# Side-chain preferences at a nanobody interface with a DUF309 protein

The target was a DUF309 domain-containing protein from Planococcaceae: MHPLQHPLFIQYIVNFNLEKDFFECHEVGEDYWKLVAPKDKMHPLTGWIQLAVGMYHWRRSNYPGALRSFIRAKVKLSEGGVWVEGFDHEKLIGILTYSIKAVTQRQPFVVQEVPVVSDELLKAVEMYCSDNPLPPQDPYFLMHKHRLRDRSAIISLREQKKRRNL

The starting binder was a nanobody of 117 residues: QVQLQESGGGLVEAGGSLRLSCLGSGLDNILFITGWFRQAPGKEREFVASILRFIGYTNYADSVKGRFTISRDNAKNTVYLQMSSLKPEDTAVYYCAGRRINGPRVWGQGTQVTVSS

Predicted starting complex, target first:
Amino acid sequence: MHPLQHPLFIQYIVNFNLEKDFFECHEVGEDYWKLVAPKDKMHPLTGWIQLAVGMYHWRRSNYPGALRSFIRAKVKLSEGGVWVEGFDHEKLIGILTYSIKAVTQRQPFVVQEVPVVSDELLKAVEMYCSDNPLPPQDPYFLMHKHRLRDRSAIISLREQKKRRNL
Amino acid sequence: QVQLQESGGGLVEAGGSLRLSCLGSGLDNILFITGWFRQAPGKEREFVASILRFIGYTNYADSVKGRFTISRDNAKNTVYLQMSSLKPEDTAVYYCAGRRINGPRVWGQGTQVTVSS
Repeated sequence: MHPLQHPLFIQYIVNFNLEKDFFECHEVGEDYWKLVAPKDKMHPLTGWIQLAVGMYHWRRSNYPGALRSFIRAKVKLSEGGVWVEGFDHEKLIGILTYSIKAVTQRQPFVVQEVPVVSDELLKAVEMYCSDNPLPPQDPYFLMHKHRLRDRSAIISLREQKKRRNL
Repeated sequence: QVQLQESGGGLVEAGGSLRLSCLGSGLDNILFITGWFRQAPGKEREFVASILRFIGYTNYADSVKGRFTISRDNAKNTVYLQMSSLKPEDTAVYYCAGRRINGPRVWGQGTQVTVSS
């Protein structure tokens, strides 16, 4: 099975592109990294994790944290290969290049999607969604739910880090 | 860049049928999930039905199960909502909405459905 079709990475795509839940992207990305290459801090999966962490920090106006994460992600994802297969690699690096420039200039957060181009990845995302139904919700509720989850995720992340002495 | 256009709304007597269409247009117009919502005067917009692009899994609000059927023609980039056994309570503006895997959510302008007693 192609490594980016693993259920944990499919959850990463769902949370990044559909839910905009970058905290969950970090969680499932770390879980997958620990299965595949624990302690390999240069593994391309850590690049995917750092992309999500960068978006998380940027949305909260933590420009230095966002910048560090995006720079590290760009280094790890730039070589291409199997760990970016199924994505438009030029657009993926373009997102990182744009985001680095934007956070250096302290621009407001702009949400983006990782550029999926593989029908196999799209079908795997659909299978995940059919097994874990996420019914479409009213746009007003989705807007407020998204903002509420972002605030709650930041509070919970800080509390979890304090508890784990992170 | 992506636009959704609803059609097929109108006035119909209770017990009647209508078929709504949602035509997608625009560059990179690949809707991952397409759905219908409706909003009656003075009420919140509510979910009606949705369909996934590849595997065709459908989901329905309880209030329309058994009466409404959602379907998709991928070659025409069109999603349909077949409404049967219509009731005055189904009177609303019906909106088509889409989720894209590589882009923001999109909404149509809405089409009026009026069901008379």

Residues are numbered sequentially along each chain, not by an antibody scheme. All structures and binding effects described here were computed, and none was measured.

The site centred on a helical stretch of the target around L122 and E126. From the binder's CDR2, L52 and F54 lay against E126, which also accepted hydrogen bonds from the backbone of residues 53 to 55. F32 in CDR1 rested on target L18, V125 and E126, while CDR3 reached target N17, L18 and the loop bearing V116. Each trial was compared with the best design so far, termed the reference, which was initially the starting binder.

## The binder loops around target L18 and E126

In trial 1, the predicted affinity conferred by F32->L + R53->N trailed that of the reference. The variant could not be placed reliably on the target. Binder F32 had covered L18, V125 and E126, whereas R53 had bonded to E126 only through its backbone, which asparagine retains. Neither mutation was tested alone, so the cause remained open.

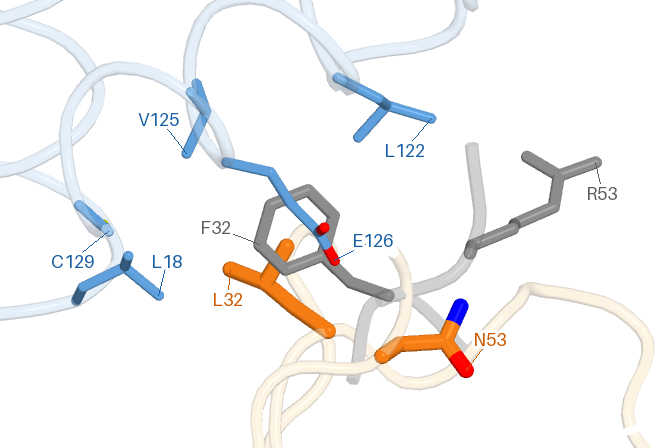
F32->L + R53->N near target L18, V125 and E126, with old side chains in gray, new ones in orange and target residues in blue. These views use one predicted model apiece and draw its polar contacts as dashes; some don't hold up in repeat predictions, and the text doesn't count them.

All told, the F54->Y + I101->S variant of trial 2 was expected to bind more weakly, and its position was uncertain. Binder F54 had lain across D119, L122, K123 and E126, and I101 against L18, V116 and L122. A small, polar serine would probably cover that hydrophobic patch poorly, although its effect was not isolated.

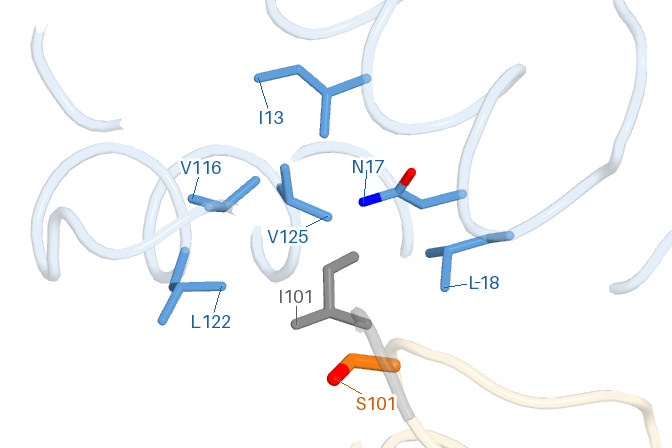
I101->S beside target N17, L18, V116 and L122.

By the model's reckoning, F54->Y + G103->K made a weaker binder than the reference in trial 3. Again, no dependable complex emerged. Binder G103 had only grazed target E113, and any attraction between lysine and that acid was not enough to make the pair favourable.

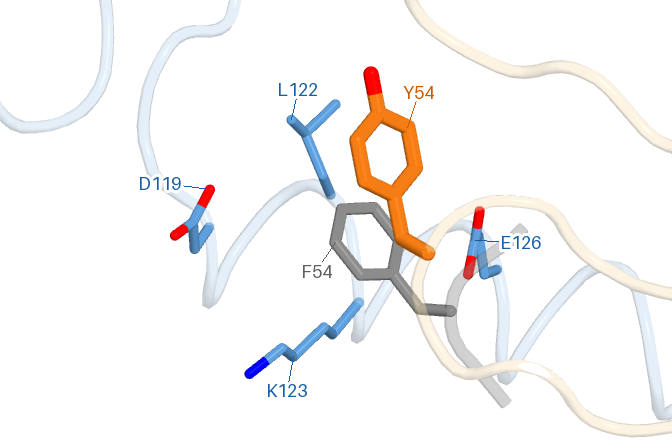
F54->Y among target D119, L122, K123 and E126.

Trial 4 evaluated F54->H, which was predicted to bind more weakly than the reference. Its binding mode was unresolved. Histidine is smaller and more polar than phenylalanine, and may have been a poorer partner for target L122 and the aliphatic part of K123.

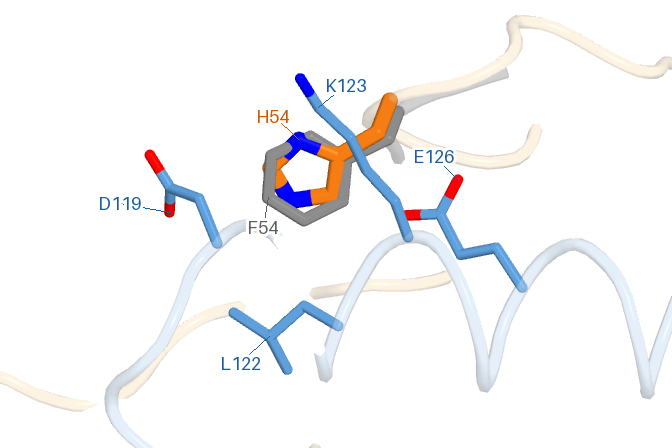
F54->H with target D119, L122, K123 and E126.

According to the structural model, F54->Y alone decreased binding in trial 5. It too lacked a well-defined pose. One added hydroxyl, perhaps awkwardly positioned against the target helix, was thus sufficient for a loss, so trials 2 and 3 could not be blamed on their second mutations.

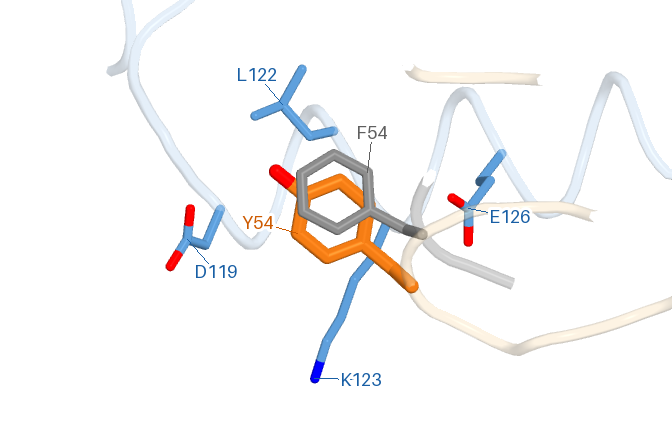
F54->Y facing target D119, L122, K123 and E126.

In trial 6, the computed affinity of F32->L + R53->S fell below that of the reference. As in trial 1, no trustworthy arrangement was found. Both variants shrank the binder side chain over target L18 and removed R53, so either change could have been responsible.

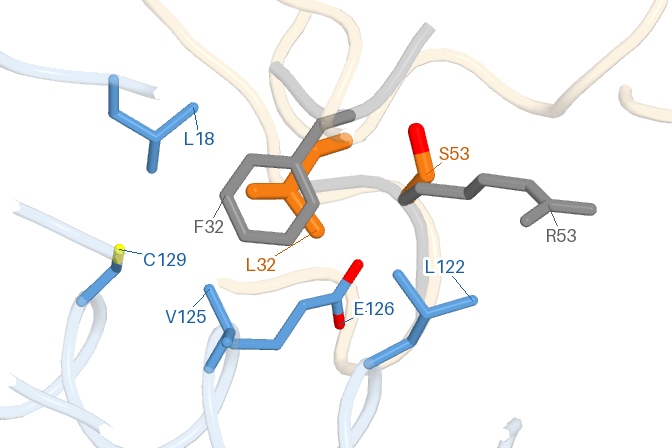
F32->L + R53->S near target L18, L122, V125 and E126.

## The surface around target S130 and Y140

Overall, the L52->F variant of trial 7 was predicted to bind far more strongly. Binder L52 had touched only E126, but phenylalanine also reached S130 and F141. The nanobody shifted, bringing its I33 onto target Y140, F37 onto P139 and F47 onto L142, while F32 left V125. The larger ring plausibly bridged the helix and this neighbouring hydrophobic surface. This variant became the reference.

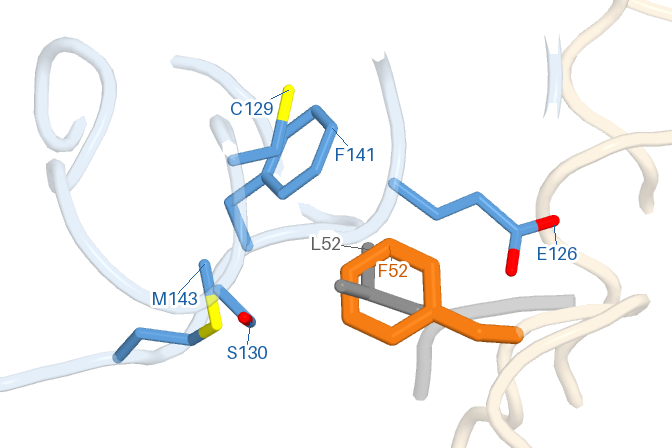
L52->F beside target E126, S130 and F141.

The model rated S50->G + G98->P, in trial 8, a weaker binder than the new reference. Both original residues had brushed target Y140; afterwards, G50 only skimmed L166 and P98 made no persistent contact. In the altered pose, binder I33 exchanged Y140 and F141 for L166, and F32 exchanged L18 for L122 and V125. Changes in backbone flexibility may have driven this rearrangement.

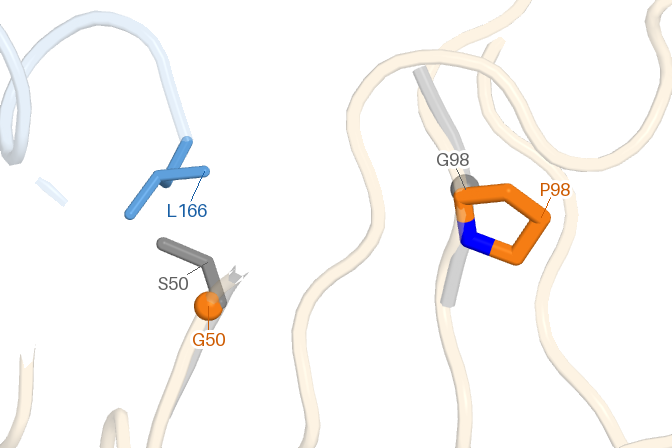
S50->G + G98->P with target L166, the old binder laid onto the new pose.

Trial 9 evaluated F32->Y + F52->W, and predicted binding was far weaker than for the reference. Binder F32 had contacted L18, E126 and F141, but tyrosine kept only L18. Tryptophan retained E126 and S130 while trading F141 for C129, and binder R99 lost Y140. At least one of the bulkier, more polar rings apparently fitted poorly.

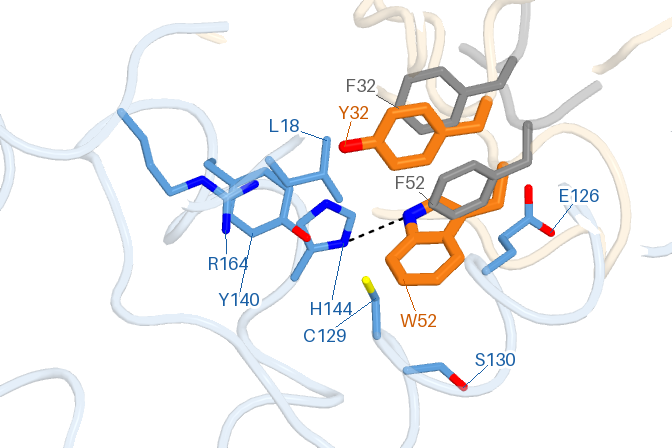
F32->Y + F52->W among target L18, E126, C129, S130 and Y140.

## CDR3 and the margins of the site

In the structural model, N102->S sharply decreased binding in trial 10. Binder N102 had rested on target P115 and V116 and hydrogen-bonded to the V116 backbone, whereas the shorter serine touched only E113. The pose moved, drawing binder F37 and F47 off the target's 139 to 142 segment and placing R99 near the like-charged target K20. The asparagine seemed to steady this particular arrangement.

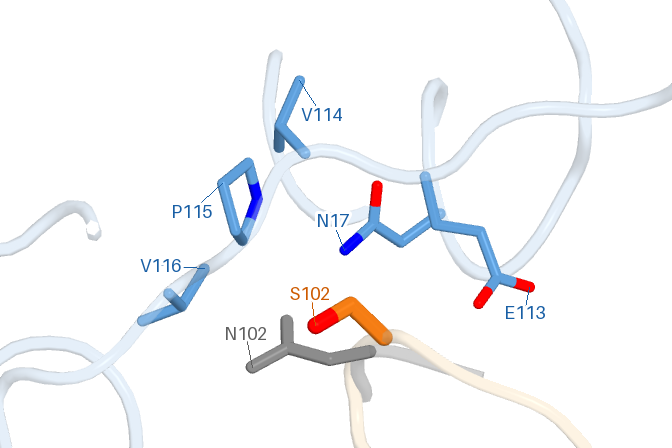
N102->S alongside target N17, E113, P115 and V116.

The affinity predicted for I33->F + F52->D in trial 11 lay far below that of the reference. No credible pose remained. Binder I33 had contacted Y140 and F141, and F52 had spanned E126, S130 and F141. Aspartate would replace that ring with a negative charge beside target E126, a likely penalty, though crowding by F33 could not be excluded.

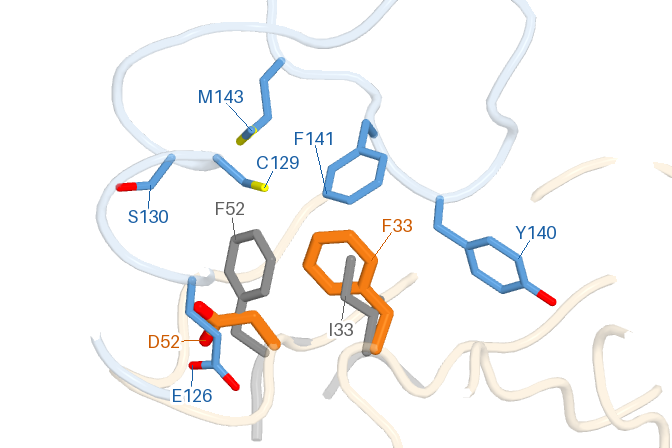
I33->F + F52->D near target E126, S130, Y140 and F141, the variant laid onto the earlier design's pose.

On balance, the G98->Q + G103->Y variant of trial 12 was expected to bind far more weakly. The model could not settle on a complex. The two binder glycines had made only glancing contact with target Y140 and E113, so lost contacts did not explain the result; larger residues may have crowded or reshaped CDR3.

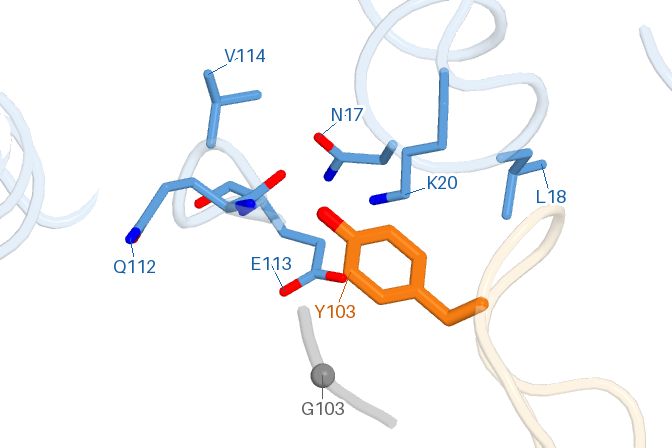
G103->Y near target N17, L18, K20 and E113, the variant laid onto the earlier design's pose.

As modelled, R99->L + G103->R gave a far weaker binder than the reference in trial 13. Its placement was also unreliable. Binder R99 had hydrogen-bonded to the L18 backbone, formed a salt bridge with D138 and leaned on Y140. Leucine could supply neither polar interaction, although replacing G103 may have contributed as well.

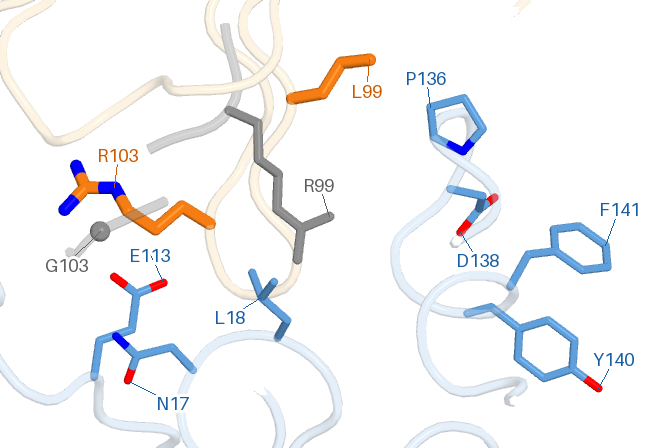
R99->L + G103->R among target L18, E113, D138 and Y140.

## The helix face and its flanking loops

Trial 14 evaluated F32->L + F54->R, which was computed to bind more strongly than the reference. Binder R54 preserved the packing on L122, K123 and E126 and the backbone hydrogen bond, while adding salt bridges to D119 and E126. Its long stem and charged tip suited that surface in a way tyrosine and histidine presumably could not. L32 kept L18 and E126 and exchanged F141 for V125. Elsewhere, binder Y57 gained M127, and N102 left P115 and V116 to hydrogen-bond with N17. The pair was carried forward, with the share of each mutation unknown.

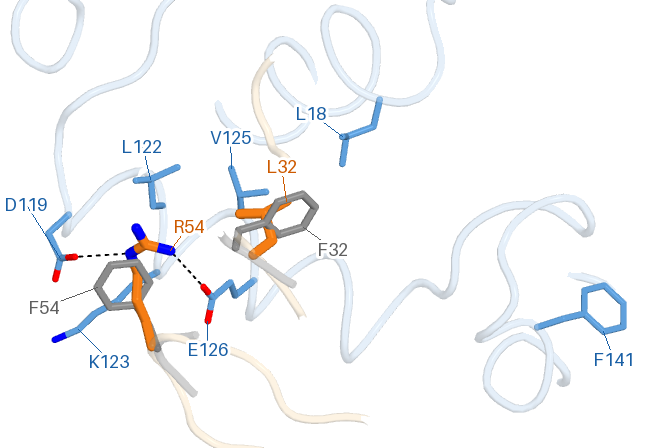
F32->L + F54->R with target L18, D119, L122, V125 and E126.

According to the model, G35->E + N102->S increased binding in trial 15. Binder G35 had grazed Y140, E35 made no lasting target contact, and S102 gave up the N17 bond to touch E113. As the pose shifted, binder L32 gained L122 and R99 engaged L134 and the P135 backbone, while I33 lost Y140 and F37 lost both P139 and Y140. N102 had already stopped packing on V116, which may explain why serine was tolerated here, unlike in trial 10. The contacts did not identify which mutation helped, and both entered the reference.

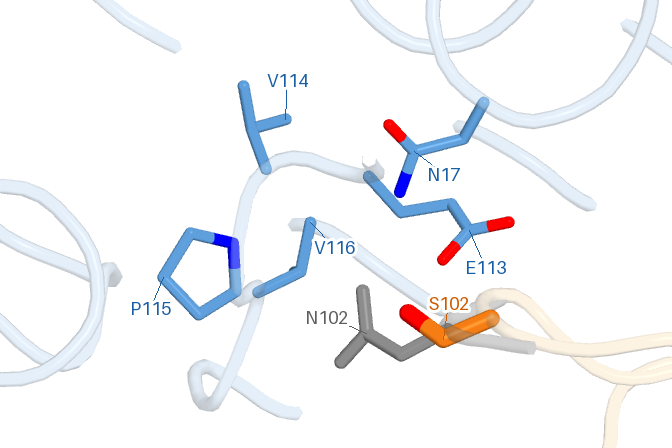
N102->S near target N17, E113 and V116.

In trial 16, the expected affinity of L32->N + I55->K trailed that of the reference by a wide margin. No convincing complex was obtained. Binder L32 had covered L18, L122, V125 and E126, and I55 had lain on K123, E126 and M127. Both mutations put polar groups on largely nonpolar contacts, and lysine may also have been repelled by target K123.

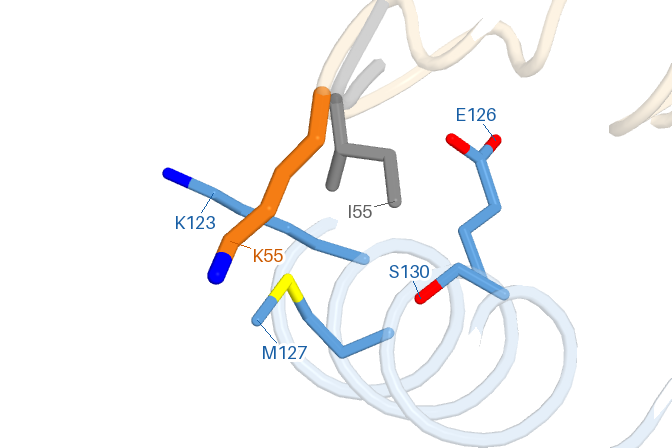
I55->K beside target K123, E126 and M127, the variant laid onto the earlier design's pose.

## What the target asks of a binder

The best design came from trial 15 and carried F32->L + G35->E + L52->F + F54->R + N102->S. It had a confidently modelled interface and was predicted to bind far more strongly than the starting nanobody.

Its sequence was: QVQLQESGGGLVEAGGSLRLSCLGSGLDNILLITEWFRQAPGKEREFVASIFRRIGYTNYADSVKGRFTISRDNAKNTVYLQMSSLKPEDTAVYYCAGRRISGPRVWGQGTQVTVSS

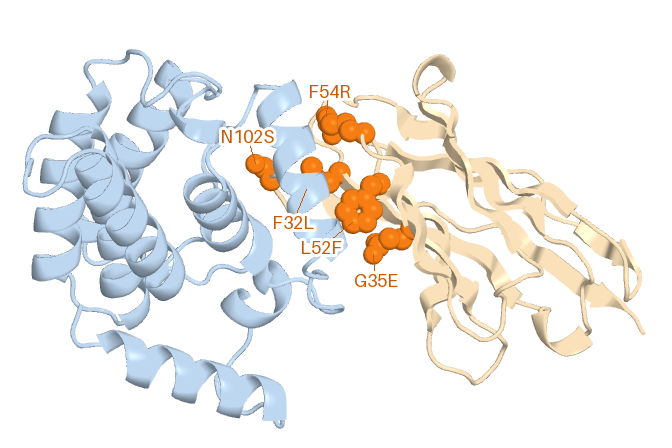
The final complex, with the target in pale blue, the binder in pale orange and side chains differing from the start as orange spheres.

The predictions favoured a binder anchored on the target helix from D119 to S130. Phenylalanine at binder position 52, lying over E126 and S130, gave the only gain attributable to a single mutation. Arginine at 54, introduced with L32, paired with D119 and E126, while the CDR2 backbone bonded to E126. Aliphatic side chains at binder 32, 55 and 101 covered target L18, V116, L122, V125 and M127. Binder R99 and R105 hydrogen-bonded to the target backbone at P135 and P136, and the preference at 102 depended on the surrounding design.

The predictions disfavoured tyrosine or histidine at binder position 54 and, in the original background, serine at 102 without accompanying changes in pose-setting residues being tested alone. On the weaker evidence of paired mutations, they also argued against polar residues at 32, 55 and 101, aspartate or tryptophan at 52, loss of R53 or R99, and replacement of the glycines at 98 and 103.